The target was a TlpA family protein disulfide reductase from Alicyclobacillus, a member of the thioredoxin-like proteins, and the sequence used may represent only one domain of it.

Target sequence: MTPVEVGGLAPDIQTKELSGESFSLQSLRGKPVLLNFFTPWCQPCIEETPDLKAFAEKYRNDIHVVMIDRGDGVGLVERYVTQYRLPASVVVLLDENDKWSGPYGVTGQPETFFITAGGKVVSHLLGPLTESQMLTYAKAAGMNVKEWGRTP

The starting design was a minibinder of 79 residues: GLTRADLEAEAQDAAEGMQAMTNKKNEMERTLRAYIASGDRSGLNLLLIELAEEAIQVYKATYRKNERKYRYFMRLLGL

A model of the two together, with the target as the first chain:
Amino acid sequence: MTPVEVGGLAPDIQTKELSGESFSLQSLRGKPVLLNFFTPWCQPCIEETPDLKAFAEKYRNDIHVVMIDRGDGVGLVERYVTQYRLPASVVVLLDENDKWSGPYGVTGQPETFFITAGGKVVSHLLGPLTESQMLTYAKAAGMNVKEWGRTP
Amino acid sequence: GLTRADLEAEAQDAAEGMQAMTNKKNEMERTLRAYIASGDRSGLNLLLIELAEEAIQVYKATYRKNERKYRYFMRLLGL
Repeated sequence: MTPVEVGGLAPDIQTKELSGESFSLQSLRGKPVLLNFFTPWCQPCIEETPDLKAFAEKYRNDIHVVMIDRGDGVGLVERYVTQYRLPASVVVLLDENDKWSGPYGVTGQPETFFITAGGKVVSHLLGPLTESQMLTYAKAAGMNVKEWGRTP
Repeated sequence: GLTRADLEAEAQDAAEGMQAMTNKKNEMERTLRAYIASGDRSGLNLLLIELAEEAIQVYKATYRKNERKYRYFMRLLGL
């Protein structure tokens, strides 16, 4: 299986949310998606968290922010979500067997994909992103900015 | 009822899970060694070491879960 490339259709992640609910990435069509692969033990992931949190809070109505853990289990992920107070608007996914890293070509963390409302991958970024970078790539994925002051 | 193709898919999924957890464990052992070798005594680095050690135990447990699944479905396939 060949990993998705920029311009390709994002593989439909089917897994469980941290809450236990079933999740399908395809169900989020209609709005752009920031998809972030992370682990709770990853120092750059931890350092990125404040920016990701701020971005998610600011643009919760404009883009889906989805974080997917790379196989660290519910306990470690719950501790991470609680410790860093991730907002409820952030969808947190479990991937018990790290099944989705391969289809996305993910080999490290953090790695972030920006996906259009139609499901097309428009960027794949390695390493932590700032809030400003998140905004730039989100706009490239078609996120609407309704107010002047929300542009970087 | 599961078909033979379903059983093969389940066995393959379990085998892939075993490989994934082997890869995760190897990566984490390398990462843990680096955190320790850094000599960094900060609270963050001590937390990272603790998390890495816990993650290794998670990967081992998930490996064993997949191994039990694999053996179960292979047995149903007559293999």

The site on the target consisted largely of loops, notably Thr39 to Cys42, Gly71 to Gly73 and Glu96 to Asp98, together with Arg70 on a strand and helical residues including Gln43, Leu76 and Arg79. The binder addressed it with two helices. All structures and binding effects described here were predicted by a model, and none is an experimental finding. Each candidate carried one mutation and was compared with the baseline, the best design up to that point.

The first candidate changed asparagine 66 to aspartate in the binder's second helix, where the amide had formed a hydrogen bond with the target's Asn97. Predicted binding was weaker. The aspartate kept that bond, so the contacts did not explain the loss, although a negative charge may have been unwelcome beside a loop that also carries Glu96 and Asp98.

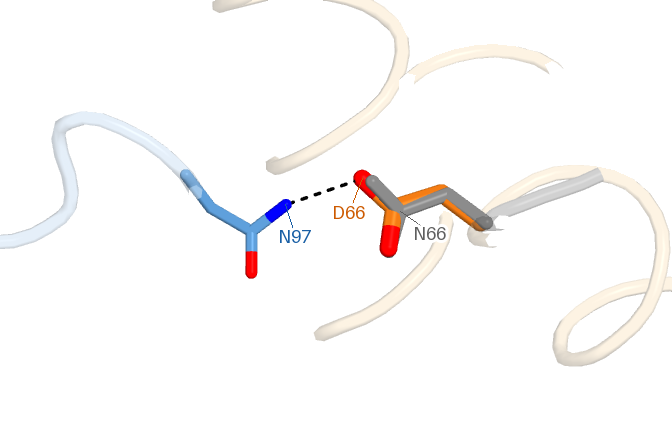
Asparagine 66 to aspartate beside the target's Asn97, with the old side chain in gray, the new one in orange and target residues in blue. The close-ups each come from a single predicted structure, whose polar contacts are dashed; the text goes by what most predictions agree on, which may be fewer bonds.

On the first helix, methionine 21, which rested against the same Asn97, was mutated to tyrosine. This candidate ranked lower. The tyrosine lay against the target's Gly71 and Asn97 with backbone hydrogen bonding, and salt bridges appeared from binder Asp13 to target Lys99 and from binder Lys24 to target Asp98. Binder Thr62, however, lost touch with the target's Glu96, so the ring may have won its contacts by unsettling the fit nearby.

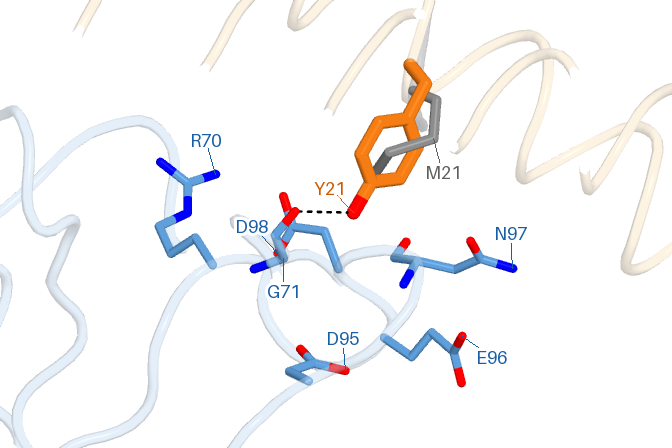
Methionine 21 to tyrosine, with the target's Arg70, Gly71 and Asp95 to Asp98.

Threonine 31 to lysine altered a first-helix residue that lay against the target's Trp41. Predicted binding was essentially unchanged. The lysine also reached the indole, presumably through its hydrocarbon stem. Binder Lys24 gained a salt bridge to the target's Asp98 while binder Tyr35 lost its hydrogen bond to the Trp41 backbone, changes that may have offset each other.

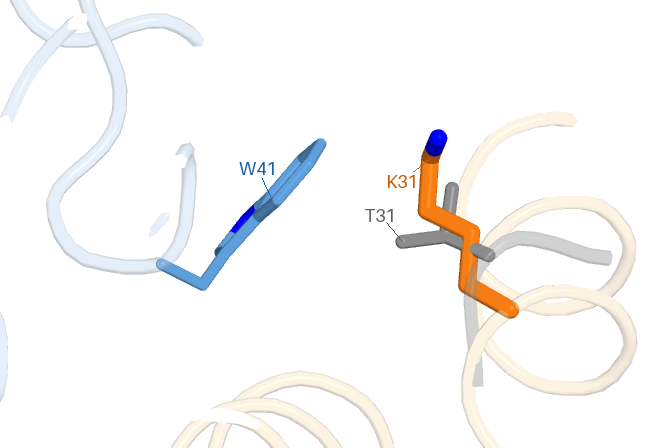
Threonine 31 to lysine next to the target's Trp41.

Glutamate 50, a second-helix residue in a salt bridge with the target's Arg79, was shortened to aspartate. The candidate scored level with the baseline. The bridge survived, suggesting that the flexible arginine could meet a carboxylate at either length.

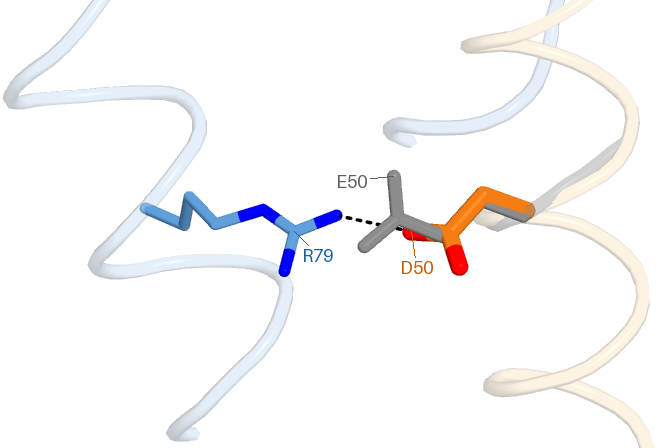
Glutamate 50 to aspartate opposite the target's Arg79.

The mutation of asparagine 66 to serine returned to the hydrogen-bond partner of the target's Asn97. By the model, this design was less likely to bind. Serine also retained the bond, and because it is neutral, charge could not account for both losses at this position. The reach or geometry of the asparagine amide may have been what mattered.

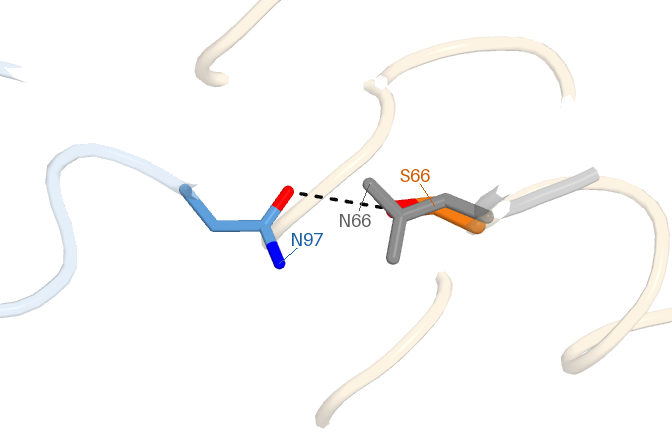
Asparagine 66 to serine, shown with the target's Asn97.

Next, glutamate 54 was changed to tryptophan. From the second helix, the glutamate had leaned on the target's Leu76 and paired with Arg79. The candidate ranked far worse, and the model could not place it on the target with confidence. There were thus no reliable contacts to interpret, but the bulky indole may have been difficult to fit against this target helix.

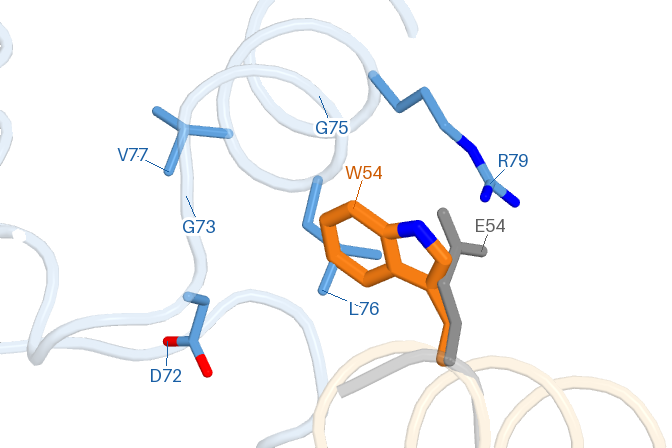
Glutamate 54 to tryptophan, laid onto the earlier design's pose, near the target's Asp72, Leu76 and Arg79.

Leucine 51, in contact with the target's Trp41 from the second helix, was mutated to methionine. The ranking held steady. The longer, more flexible side chain touched the target's Pro40 and Leu76 as well as Trp41, while binder Leu44 drew away from the target's Gln43. Either hydrophobic residue appeared adequate for this nonpolar patch.

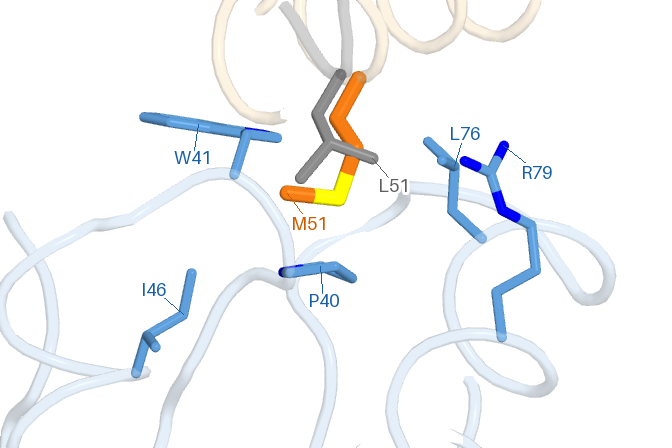
Leucine 51 to methionine among the target's Pro40, Trp41, Ile46, Leu76 and Arg79.

One helical turn along, alanine 55 only grazed the target's Trp41, Asp72 and Leu76, and it was mutated to tyrosine. The result scored below the baseline. The ring settled against Trp41 and Leu76, binder Lys24 paired with Asp72, and binder Glu27 reached Trp41. However, binder Tyr35 lost its hydrogen bond to the Trp41 backbone and binder Glu50 its salt bridge to Arg79. The large side chain probably shifted the binder in making room for itself.

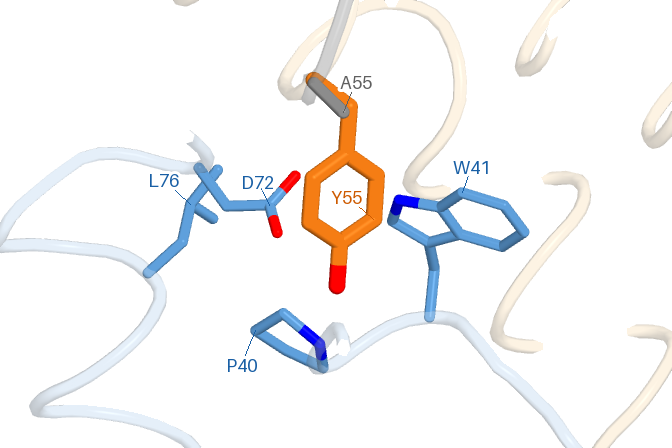
Alanine 55 to tyrosine, with the target's Pro40, Trp41, Asp72 and Leu76.

Lysine 24 to arginine concerned a first-helix residue that ran alongside the target's Arg70 and hydrogen-bonded to its backbone, despite their like charges. Predicted binding was stronger, and this candidate became the baseline. Arginine preserved those interactions and extended to the target's Asp98. Binder Glu27 also came against the target's Trp41, while binder Leu44 left Gln43. The broad guanidinium group plausibly served better to span a backbone carbonyl and a neighbouring acid.

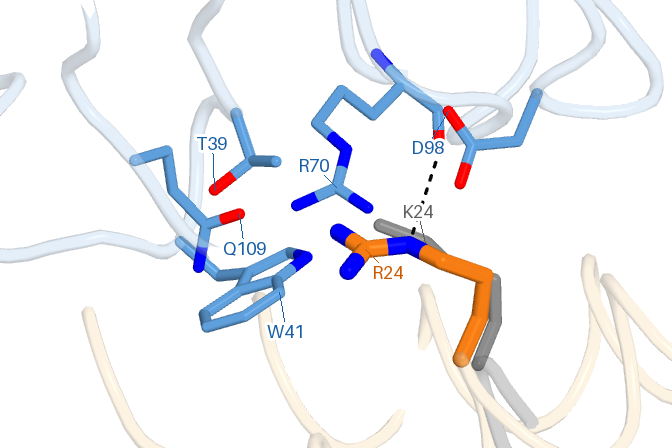
Lysine 24 to arginine amid the target's Thr39, Trp41, Arg70, Asp98 and Gln109.

From this baseline, arginine 24, with its contacts to the target's Arg70 and Asp98, was mutated to proline. The design was far less likely to bind, by the model, which found no dependable arrangement for the complex. Proline cannot donate a hydrogen bond and tends to disrupt helices, and either property could have contributed.

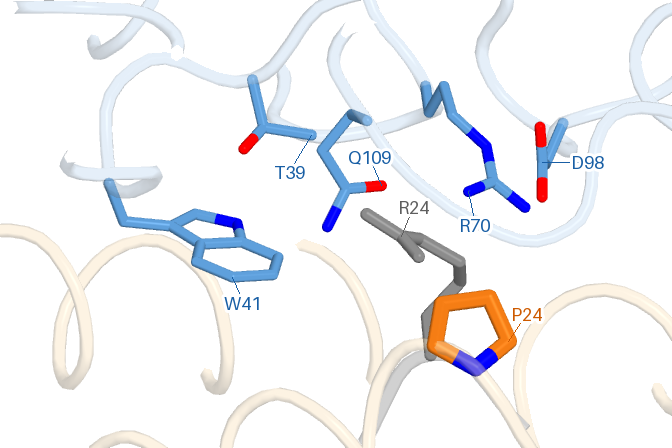
Arginine 24 to proline, overlaid on the earlier design's pose, with the target's Trp41, Arg70 and Asp98.

Another candidate changed arginine 24 to tryptophan, placing an indole where the arginine had met the target's Arg70 and Asp98. It ranked far lower, and its placement was uncertain. A wide, rigid ring was probably unable to follow the path of the slender arginine to these polar partners.

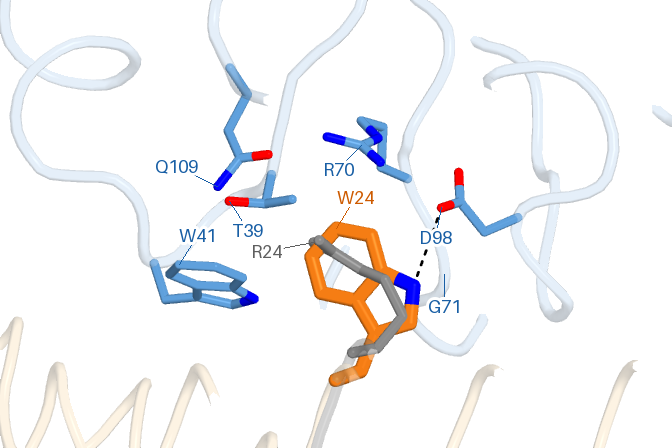
Arginine 24 to tryptophan near the target's Trp41, Arg70, Gly71 and Asp98.

Lysine 69, on the second helix, had no consistent contact with the target and was mutated to arginine. The candidate ranked alongside the baseline. The arginine found no lasting partner either, as might be expected of a conservative exchange outside the interface.

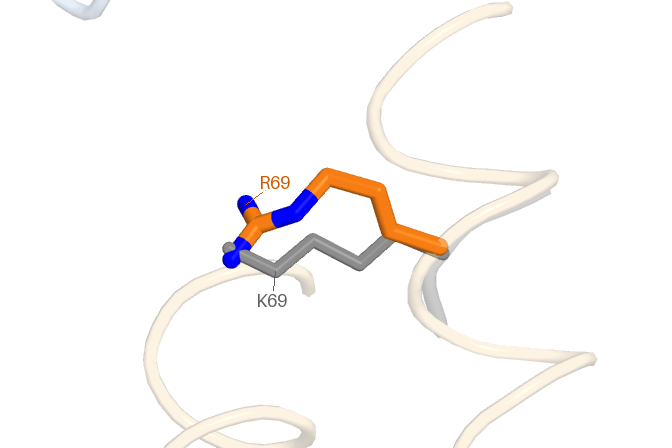
Lysine 69 to arginine, with no target residue close enough to be drawn.

Alanine 52 to leucine enlarged a second-helix residue that just brushed the target's Trp41. Predicted binding stayed much the same. Leucine made fuller contact with the indole, binder Arg24 traded its hydrogen bond to the target's Arg70 backbone for one to Gln109, and binder Tyr59 bonded to that backbone instead. Binder Glu27 lost the target's Trp41 and binder Glu50 its bridge to Arg79, so the interface seemed rearranged without net gain.

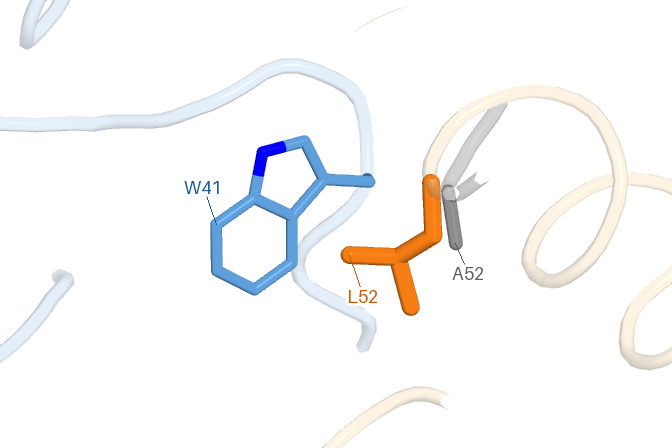
Alanine 52 to leucine beside the target's Trp41.

The binder's own leucine 76, a second-helix residue with no regular target contact, was mutated to alanine. This design scored on a par with the baseline. The alanine likewise stayed clear of the target, which probably explains why the lost bulk did not register.

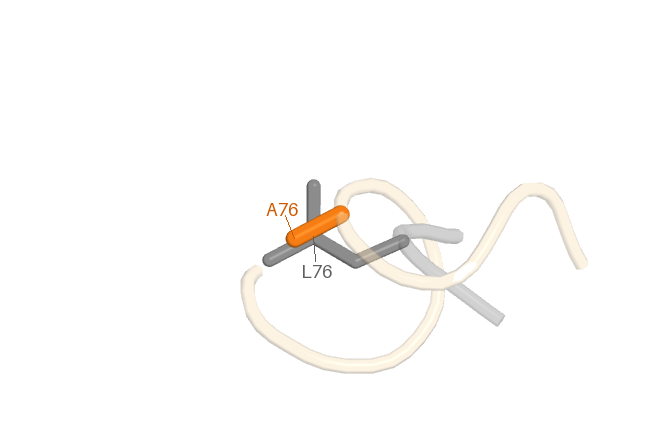
Binder leucine 76 to alanine, with no target residue near enough to appear.

Arginine 24 to phenylalanine again replaced the side chain that linked the target's Arg70 and Asp98. Predicted binding was much weaker, and no trustworthy model of the complex emerged. Together with the tryptophan result, this suggested that aromatic bulk was poorly suited to such polar surroundings.

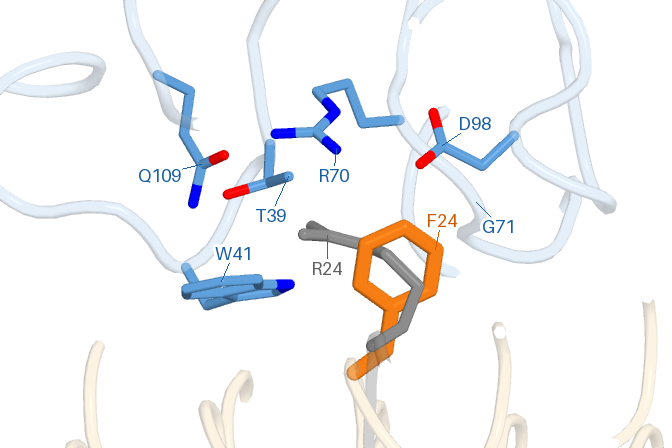
Arginine 24 to phenylalanine, with the target's Trp41, Arg70, Gly71 and Asp98.

The same contacts were at issue when arginine 24 was mutated to glutamine. This candidate ranked worse, though less severely than the proline and aromatic versions. Glutamine kept the hydrogen bond to the target's Arg70 backbone, touched both Arg70 and Asp98, and removed the pairing of like charges. A flexible donor therefore seemed enough to hold the pose, while a positive charge near Asp98 was apparently worth more than any repulsion from Arg70.

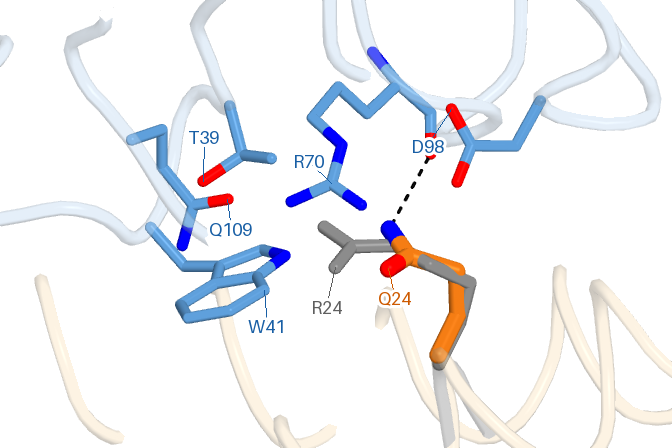
Arginine 24 to glutamine among the target's Thr39, Trp41, Arg70, Asp98 and Gln109.

Methionine 28, which lay against the target's Trp41 from the first helix, was then mutated to alanine. The model judged this candidate more likely to bind, and it became the baseline, carrying Arg24 with it. The alanine still touched Trp41, binder Ala52 and Ala55 now closed onto that residue, and binder Tyr35 met the target's Gln43. Removing the long side chain probably allowed the indole to sit more snugly between the two helices.

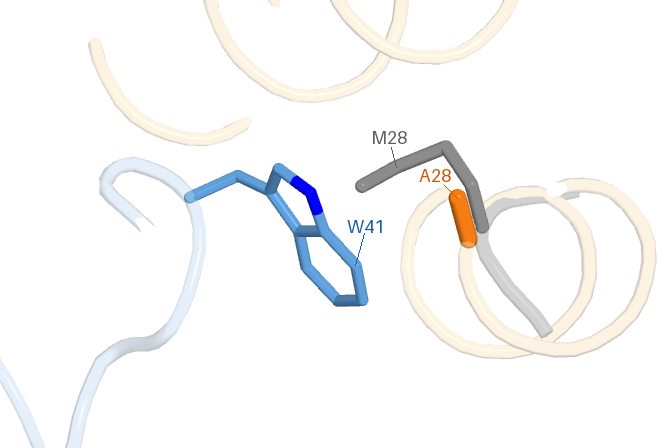
Methionine 28 to alanine against the target's Trp41.

In that background, glutamate 54, the partner of the target's Leu76 and Arg79, was changed to tyrosine. Predicted binding was comparable to the baseline. The tyrosine maintained contact with Leu76 but gave up the salt bridge, which was evidently dispensable here. The earlier loss with tryptophan may therefore have reflected its size or shape, although the two mutations were made on different baselines.

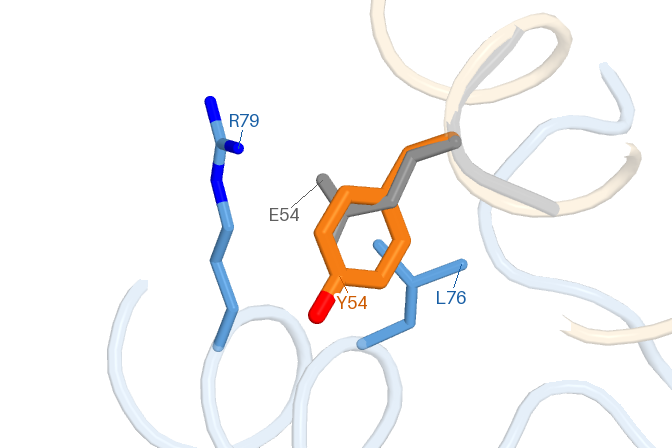
Glutamate 54 to tyrosine, with the target's Leu76 and Arg79.

Leucine 47, on the second helix and in only glancing contact with the target's Arg79, Gln83 and Tyr84, was mutated to tryptophan. It ranked neither higher nor lower to any clear degree. The indole lay across Arg79 and Gln83, and binder Leu48, Leu51 and Tyr59 gained contacts with the target's Ile46, Pro40 and Trp41, respectively, while Leu51 lost Arg79. This edge of the site seemed to have room for bulk without rewarding it.

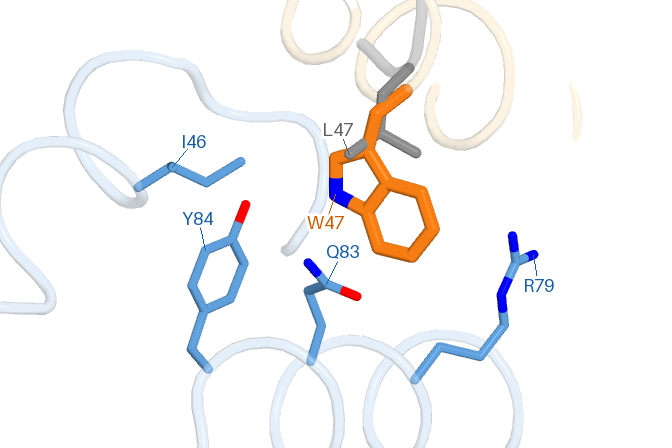
Leucine 47 to tryptophan near the target's Ile46, Arg79, Gln83 and Tyr84.

The best design overall combined lysine 24 to arginine with methionine 28 to alanine. It ranked far better than the starting design, and its interface was predicted with confidence.

Final sequence: GLTRADLEAEAQDAAEGMQAMTNRKNEAERTLRAYIASGDRSGLNLLLIELAEEAIQVYKATYRKNERKYRYFMRLLGL

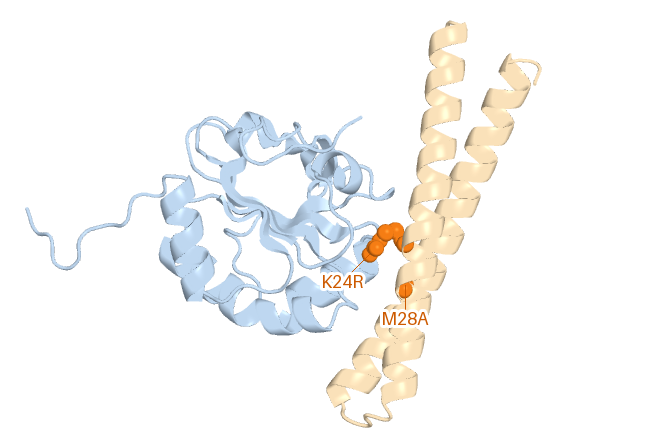
The final complex, with the target in pale blue, the binder in pale orange and the side chains that differ from the start as orange spheres.

Taken together, the predictions favored a binder that enclosed the target's Trp41 closely. Binder Glu27, Ala28, Thr31, Leu48, Leu51, Ala52 and Ala55 surrounded it, and Tyr35 and Tyr59 supplied hydrogen bonds. Small side chains were preferred at 28 and 55, where methionine and tyrosine were less favorable than alanine, whereas 31, 51 and 52 tolerated moderate changes. Position 24 called for a long, flexible, positively charged donor, ideally arginine, which in the final model bonded to the target's Arg70 backbone and formed a salt bridge with Asp98.

Beside the target's Asn97, the predictions favored keeping binder Asn66 and Met21. Around the target's Arg79 they were more permissive, accepting either acid at binder position 50, tyrosine at 54 and tryptophan at 47. The substitutions most to be avoided were proline, phenylalanine or tryptophan at 24 and tryptophan at 54. Larger side chains often added contacts without improving predicted binding, and the model instead favored residues whose size and charge matched their immediate surroundings.